Mutating a minibinder against a prolyl 3,4-dihydroxylase domain

The target was a TPA1/OFD1-type prolyl 3,4-dihydroxylase N-terminal domain protein from Pseudomonadota: MTATFVCNARQEPFPHATATSPLPSGLCGALLDWFEADAPWKLRIASFYEQWEMHLDAAALPLHVRSIVSHEVVADLSTGLLLPIGAQSPMLTEVTAHKLIPGQTIRIHNDHLQDGESHRILVQLNRGWSDAQGGLLMLFGSATASDVRRIVRPLHNSSFAFEISPRSFHAVSTIASGERYTLVYSFRDAERT

The starting binder was a 63-residue helical miniprotein: MEDEELERLRRLRLERDGDEEDVEEAFEAFKKMLKDSGDDYSDDEKYTIFQAALSLILEMNDE

The two are predicted to dock like this:
Amino acid sequence: MTATFVCNARQEPFPHATATSPLPSGLCGALLDWFEADAPWKLRIASFYEQWEMHLDAAALPLHVRSIVSHEVVADLSTGLLLPIGAQSPMLTEVTAHKLIPGQTIRIHNDHLQDGESHRILVQLNRGWSDAQGGLLMLFGSATASDVRRIVRPLHNSSFAFEISPRSFHAVSTIASGERYTLVYSFRDAERT
Amino acid sequence: MEDEELERLRRLRLERDGDEEDVEEAFEAFKKMLKDSGDDYSDDEKYTIFQAALSLILEMNDE
């Protein structure tokens, strides 16, 4: 059942990796069905973003998609995406889901707080995404919005993973249409130096 | 071709927004990103990426 996937790891503008199809397609489809129909989204408004969120643990998930938080899936994702960018002993701390709808954006930020989160893995879920819909993940070389260095498209069952640091500046451009669903795995690397 | 499409997008944005400094800043950021990325972008993708960069710059200035 374990699938090996290939990632593309880069060190600039900050350590990050991308991958195509890191999760089984049937699992992605089932999770997306739940996100669109029955999931209990709650609106969060914060200083640099507004988005719909929920915390995902085994009790919150329908039985048929519960494997997204299983040890096996989490270990495959962290081995495939975090070790290639320099993580040493990443430990899962939280799984969440995010939804952005038209008009919502995430302004430039680095996620670096005194909360100990060191790495994050994102998996995008949708029914097909065009660039005209917005919601592009933008990576920056500094806190200055004009210092854009990379654009990452939120393609279905694609993943973006990165090291959270004072330099990990990124944003999500405004959604023009559709719903941008993101599955989020948060990690702490106890061996980070 | 690519240069012509970029200049067309720049002119459309100047006409619409009127803030020459911010539009030029977004245009230079967009050109630098295309030059450095090694990625291949369609004309629709270029338009969308430029608009995204400009929106972020304008939103930061509106604080």
């Amino acid at each position: 059942m374990t699938a090996t996937f290939v990632c593309n790891a880069r060190q600039e503008p900050f350590p990050h990796a991308t991958a195509t199809s890191p999760l089984p397609s049937g699992l992605c489809g089932a999770l997306l069905d739940w996100f669109e129909a029955d999931a209990p989204w709650k609106l969060r408004i914060a200083s640099f973003y507004e988005q719909w969120e929920m915390h995902l643990d085994a009790a919150a998930l329908p039985l048929h998609v519960r494997s997204i938080v299983s040890h096996e899936v989490v270990a495959d994702l962290s081995t495939g995406l975090l070790l290639p960018i320099g993580a040493q002993s990443p430990m899962l701390t939280e799984v969440t889901a995010h939804k952005l709808i038209p008009g919502q954006t995430i302004r430039i930020h680095n996620d670096h707080l005194q909360d100990g989160e060191s790495h994050r893995i994102l998996v995008q879920l949708n029914r097909g995404w065009s660039d005209a819909q917005g919601g592009l993940l933008m990576l920056f070389g500094s806190a200055t919005a004009s210092d854009v260095r990379r654009i990452v498209r939120p393609l279905h069952n694609s993943s973006f993973a990165f090291e959270i640091s004072p330099r990990s500046f990124h944003a999500v451009s405004t959604i023009a249409s559709g719903e941008r669903y993101t599955l989020v795995y948060s990690f702490r690397d106890a061996e980070r130096t | 071709m690519e240069d012509e499409e970029l200049e067309r997008l720049r002119r459309l944005r100047l006409e619409r927004d009127g803030d020459e400094e911010d539009v030029e800043e977004a245009f230079e950021a967009f050109k630098k990103m295309l030059k450095d990325s090694g990625d291949d972008y369609s004309d629709d993708e270029k338009y969308t990426i430029f608009q995204a960069a400009l929106s972020l710059i304008l939103e930061m200035n509106d604080e």

The site on the target comprised strand residues, including L136, M138, F140, I151 and A171, and the loop from A143 to V148. Its charges came mostly from arginines (R10, R107, R149, R150 and R153), with the acidic D131 on a helix. All structures and effects described here are predictions, and none was checked by experiment.

The starting binder could not be placed reliably on the target. Each variant was made from, and compared with, the best design so far, called the reference. Mutations are always in the binder.

1. A53→I/E59→D, both in helix 3, raised the predicted affinity, and the variant became the reference. The binder now took up a defined position, with I53 against target V148 and D59 in a salt bridge with target R107. A larger hydrophobic side chain suits a valine neighbour, as an acid suits an arginine, but the two contributions could not be separated.

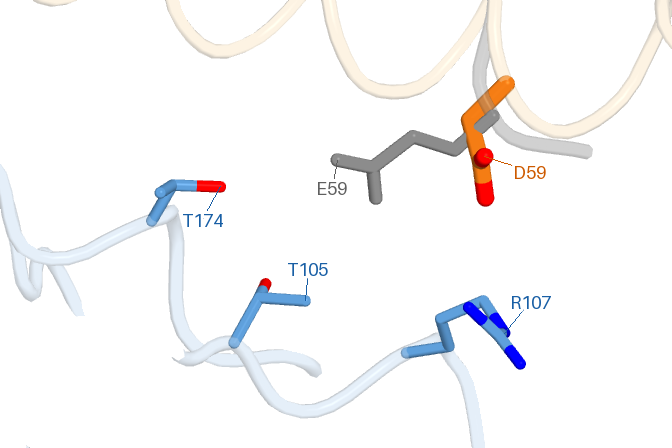
E59→D near target T105, R107 and T174, with the old side chain in gray, the new one in orange and target residues in blue. Here and below, any dashes link polar atoms that lie close in one sampled model; the text goes by what most predictions agree on, which may be fewer bonds.

2. With E45→Q in helix 3, predicted affinity rose again, and the mutation was kept. E45 had formed a salt bridge with target R153 while pressing against the like charge of D131. The neutral amide gave up that bridge and hydrogen-bonded to D131 instead. Relieving the repulsion was apparently worth more than the lost ion pair.

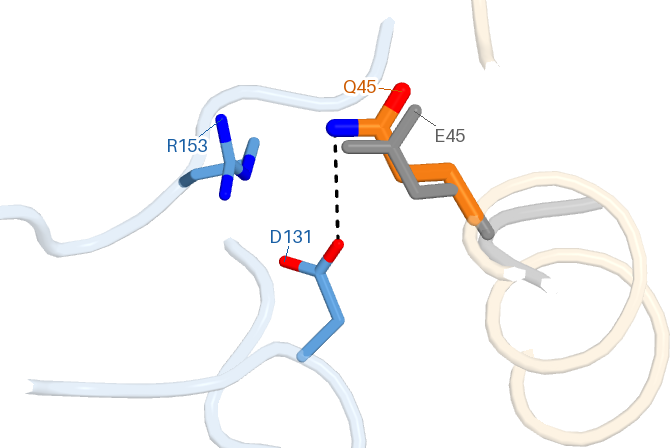
E45→Q beside target D131 and R153.

3. A29→M/S37→Q, in helix 2, was expected to be a weaker binder and was dropped. M29 extended the alanine's contact with target S146 to D147 and R149, while Q37 lay against R150 and lost the serine's backbone hydrogen bond to R10. Binder A26, Y41 and L56 gained contacts, but M33 left target V148 and D39 lost its salt bridges to R10 and R150. Those losses may have outweighed the added packing, though neither mutation could be singled out.

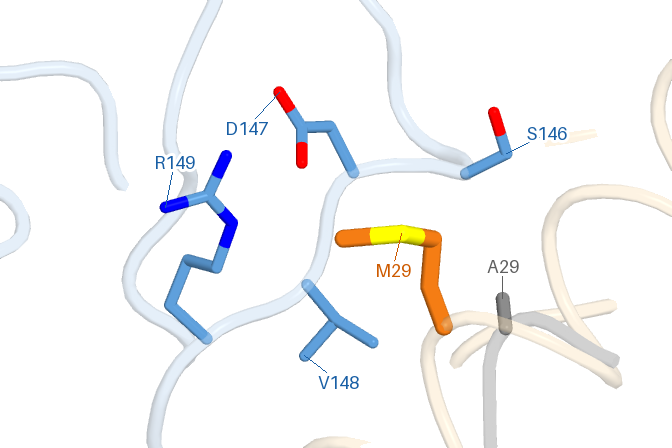
A29→M with target residues S146 to R149.

4. M33→Q/I53→R sent the predicted affinity down sharply, and the reference stood. No reliable binding position remained. In the reference, M33 of helix 2 lay across target V148, R149, R150 and I151, and I53 met V148 from helix 3. Making both polar probably dismantled a shared hydrophobic patch, and the arginine also brought positive charge to an already basic site.

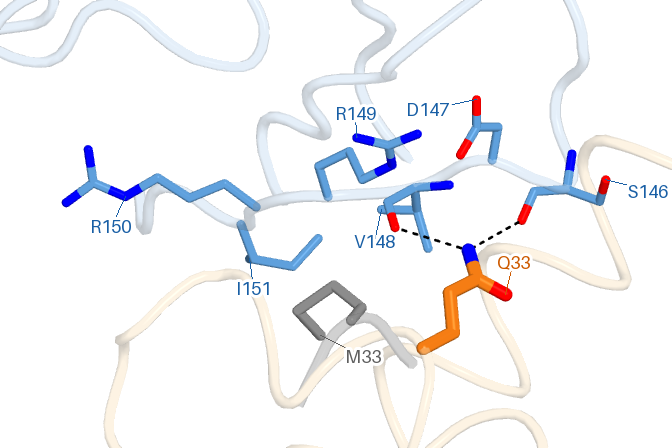
M33→Q along the target stretch from S146 to I151.

5. S37→A/L56→K was expected to be a far weaker binder and was discarded. Here too the model could not settle the binder on the target. L56, in helix 3, had nestled among target I108, M138, F140 and A145, where a lysine's charge would be costly to bury. S37 had bonded to R10 through its backbone, which alanine could in principle also do. The lysine was thus the more obvious suspect, but it was not tried alone.

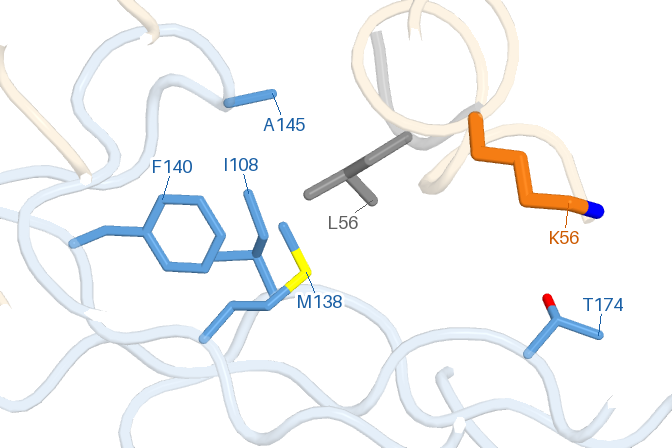
L56→K, superimposed on the reference complex, among target I108, M138, F140, A145 and T174.

6. S37→D lowered the predicted affinity and was not retained. The aspartate replaced the backbone hydrogen bond to target R10 with a salt bridge to the same residue. That looked favorable, and the contacts did not explain the decline. One possibility is that a second acid added little when binder D39 already paired with R10.

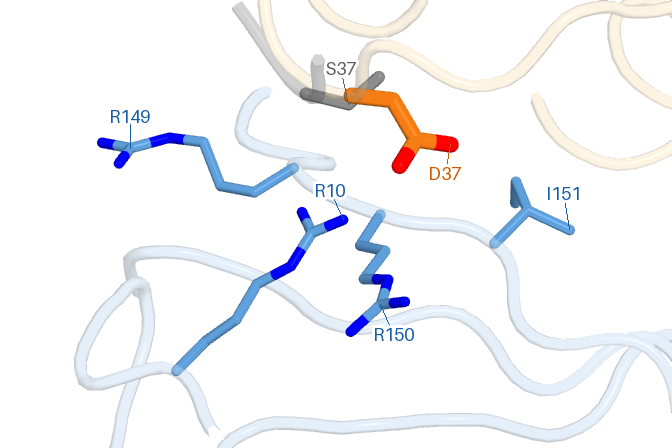
S37→D near target R10, R149, R150 and I151.

7. Predicted affinity fell with Y41→E, in the loop between helices 2 and 3, so the tyrosine stayed. Y41 had hydrogen-bonded to the backbone of target I151. The glutamate instead paired with R153 and came close to D131, much the arrangement that had been removed at binder position 45. The S37 hydrogen bond and both D39 salt bridges disappeared as well, suggesting that the tyrosine helped hold this whole segment in place.

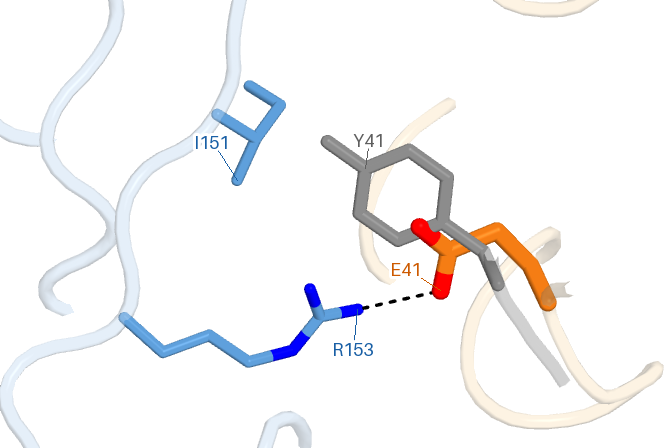
Y41→E beside target I151 and R153.

8. M60→Q, late in helix 3, was expected to be a stronger binder and became the reference. Methionine had rested against target I108 and A145. Glutamine gave up I108 but touched T144 and A145, and hydrogen-bonded to the backbone of A143 and A145. An amide can satisfy the exposed peptide groups of a loop far better than methionine can, which probably accounted for the gain.

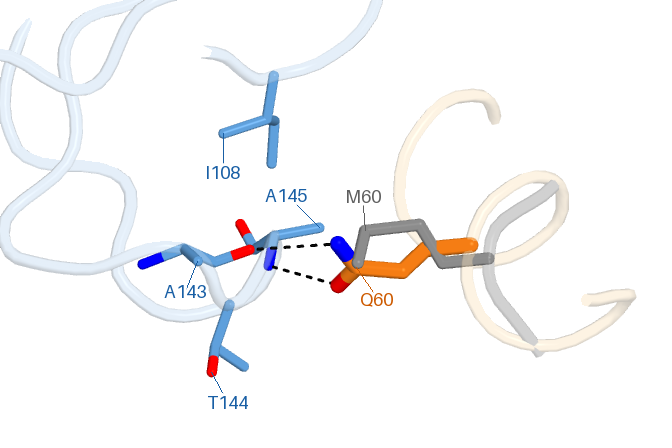
M60→Q with target I108, A143, T144 and A145.

9. A29→R/D39→E/A52→S brought a large fall in predicted affinity and was set aside. R29 kept the contact with target S146 and formed a salt bridge with D147, but approached the like charge of R149. E39 traded R10 and R150 for R153, and S52 only grazed M138 and S173, where alanine had sat against M138. Binder A26 and Y41 gained contacts, while M33, I53 and Q60 lost theirs with target V148, M138 and T144, respectively. With so much shifting, no single cause could be assigned.

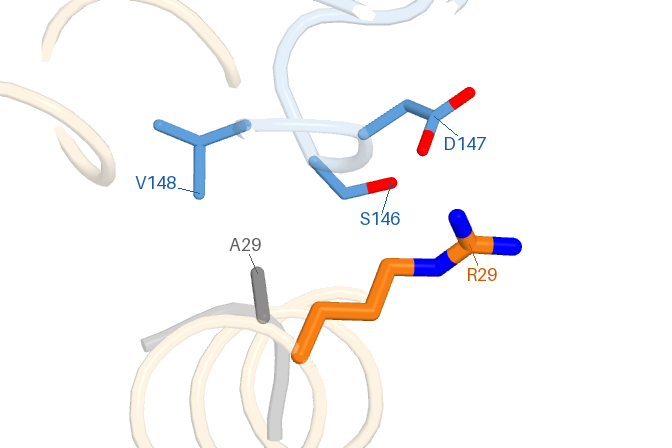
A29→R next to target S146, D147 and V148.

10. E63→R, at the C-terminus, left the predicted affinity essentially unchanged, and the glutamate was retained. A salt bridge with target R107 gave way to a contact between two like-charged arginines. Tolerance of a full charge reversal suggested that this terminal ion pair mattered little, perhaps because the chain end was mobile and solvated.

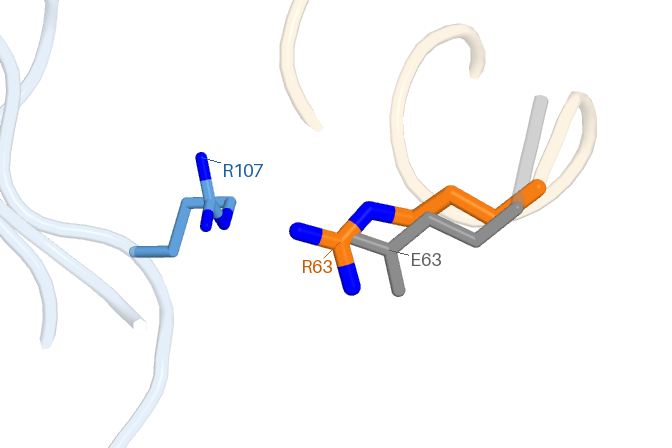
E63→R beside target R107.

11. After E25→D in helix 2, the design was expected to be a weaker binder, and the reference was kept. Glutamate had lain against target S146 and hydrogen-bonded to it, whereas aspartate, one methylene shorter, hardly reached it. Binder I53 also lost contact with target M138. Since the charge was the same, reach was the likely issue.

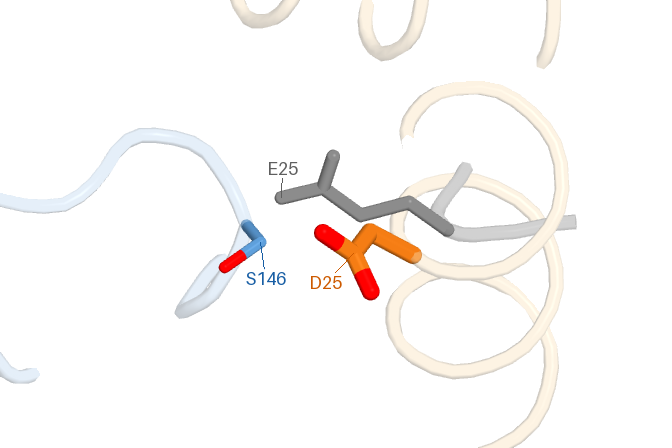
E25→D near target S146.

12. D39→E, this time alone, reduced the predicted affinity and was rejected. From its loop, aspartate had bridged both target R10 and R150, but glutamate made only a glancing contact with R10. It had missed this pair in variant 9 too, so the extra methylene seemed to carry the carboxylate away from the spot where it could engage both arginines.

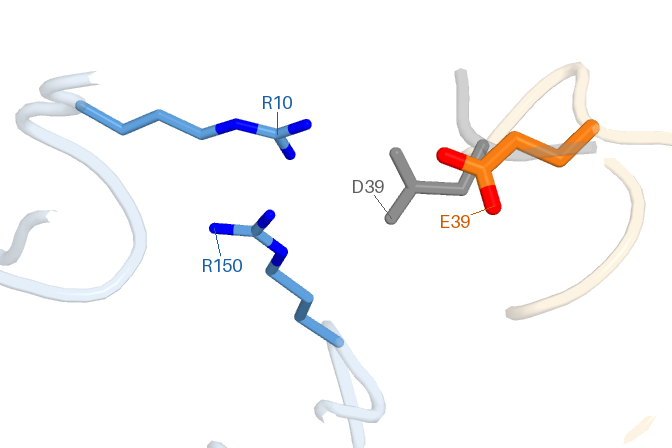
D39→E with target R10 and R150.

13. A52→L, in helix 3, made for an expected weaker binder and was not carried forward. Leucine reached target L136 and S173 but lost the alanine's contact with M138. Binder I53 also came away from M138, and binder K32 drew near the like charge of target R149. The larger side chain may have nudged the helix out of its close fit.

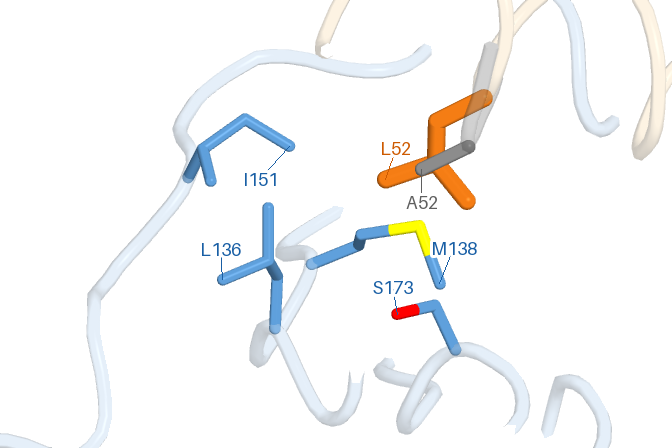
A52→L among target L136, M138, I151 and S173.

14. T48→S/D59→E, both in helix 3, made no appreciable difference to predicted affinity, and the reference remained. Serine touched target D131 as threonine had, and the restored glutamate kept the salt bridge with R107. Unlike positions 25 and 39, position 59 appeared to accept either acid.

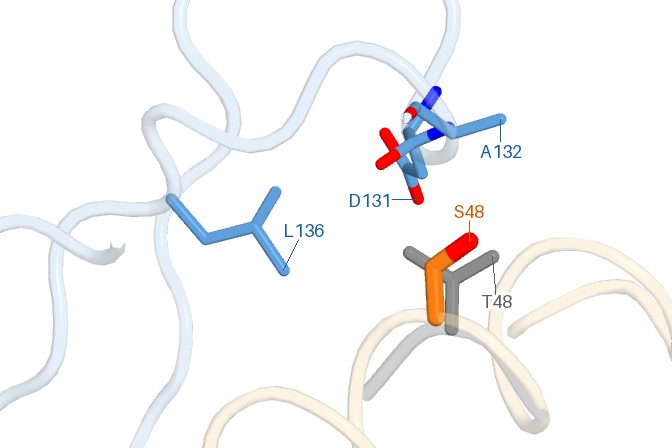
T48→S near target D131, A132 and L136.

15. With T48→A, predicted affinity again held steady, and the mutation was not adopted. Alanine still lay against target D131. Threonine's hydroxyl and methyl groups thus seemed dispensable, with a small side chain sufficient for this contact.

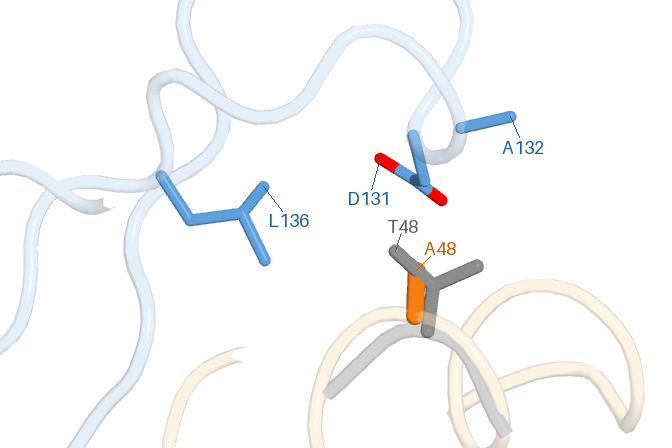
T48→A near target D131, A132 and L136.

16. T48→A/L56→M/D59→E raised the predicted affinity, and all three mutations were kept. A48 stayed against target D131, and E59 lay along R107 while maintaining the salt bridge. M56 preserved the leucine's contacts with I108, M138 and A145 and exchanged F140 for A171, while binder I53 lost M138. Flexible methionine may have fitted this hydrophobic surface better, and the other two mutations had appeared in neutral variants. However, L56→M was never tried alone, so the gain belonged to the combination.

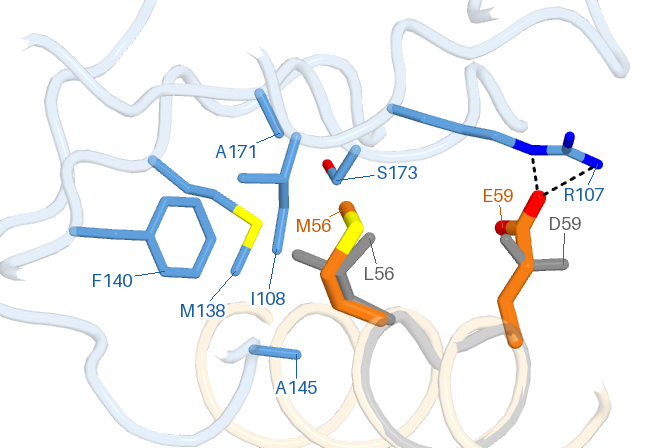
L56→M and D59→E with target R107, I108, M138, F140, A145, A171 and S173.

Variant 16 was the best design overall, with a confidently modelled interface and a predicted affinity far above that of the start. It carried E45→Q/T48→A/A53→I/L56→M/M60→Q, with position 59 back at its original glutamate: MEDEELERLRRLRLERDGDEEDVEEAFEAFKKMLKDSGDDYSDDQKYAIFQAILSMILEQNDE

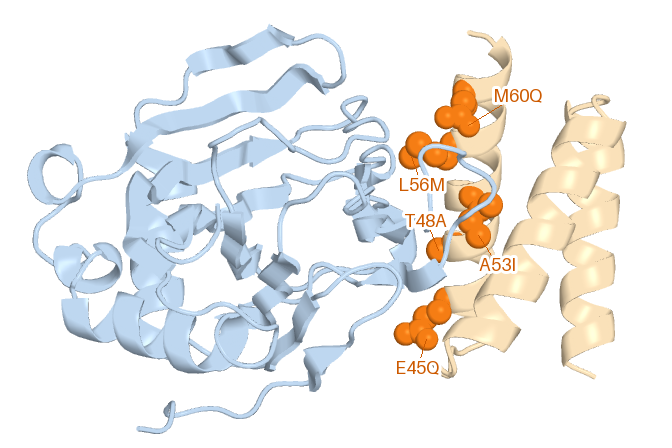
The final complex, with the target in pale blue, the binder in pale orange and side chains that differ from the start as orange spheres.

For this target, the predictions favored a hydrophobic centre built from helices 2 and 3. Binder M33 covered target V148 to I151, I49 met I151, I53 met V148, and I57 lay against A145 and S146. Position 56 suited a nonpolar side chain facing I108, M138, A145 and A171, while alanine was preferred to leucine at 52, opposite M138. Small side chains sufficed at 29 and 48.

Around that centre, the predictions favored polar groups of the right length: glutamate at 25 for target S146, aspartate at 39 for R10 and R150, and either acid at 59 for R107. Tyrosine at 41 and glutamine at 60 bonded to the target backbone, serine was the best residue tried at 37, and the charge at 63 mattered little. The predictions argued against polar or charged replacements in the hydrophobic centre, and against acids at 41 or 45 near target D131, even when they offered a salt bridge to R153.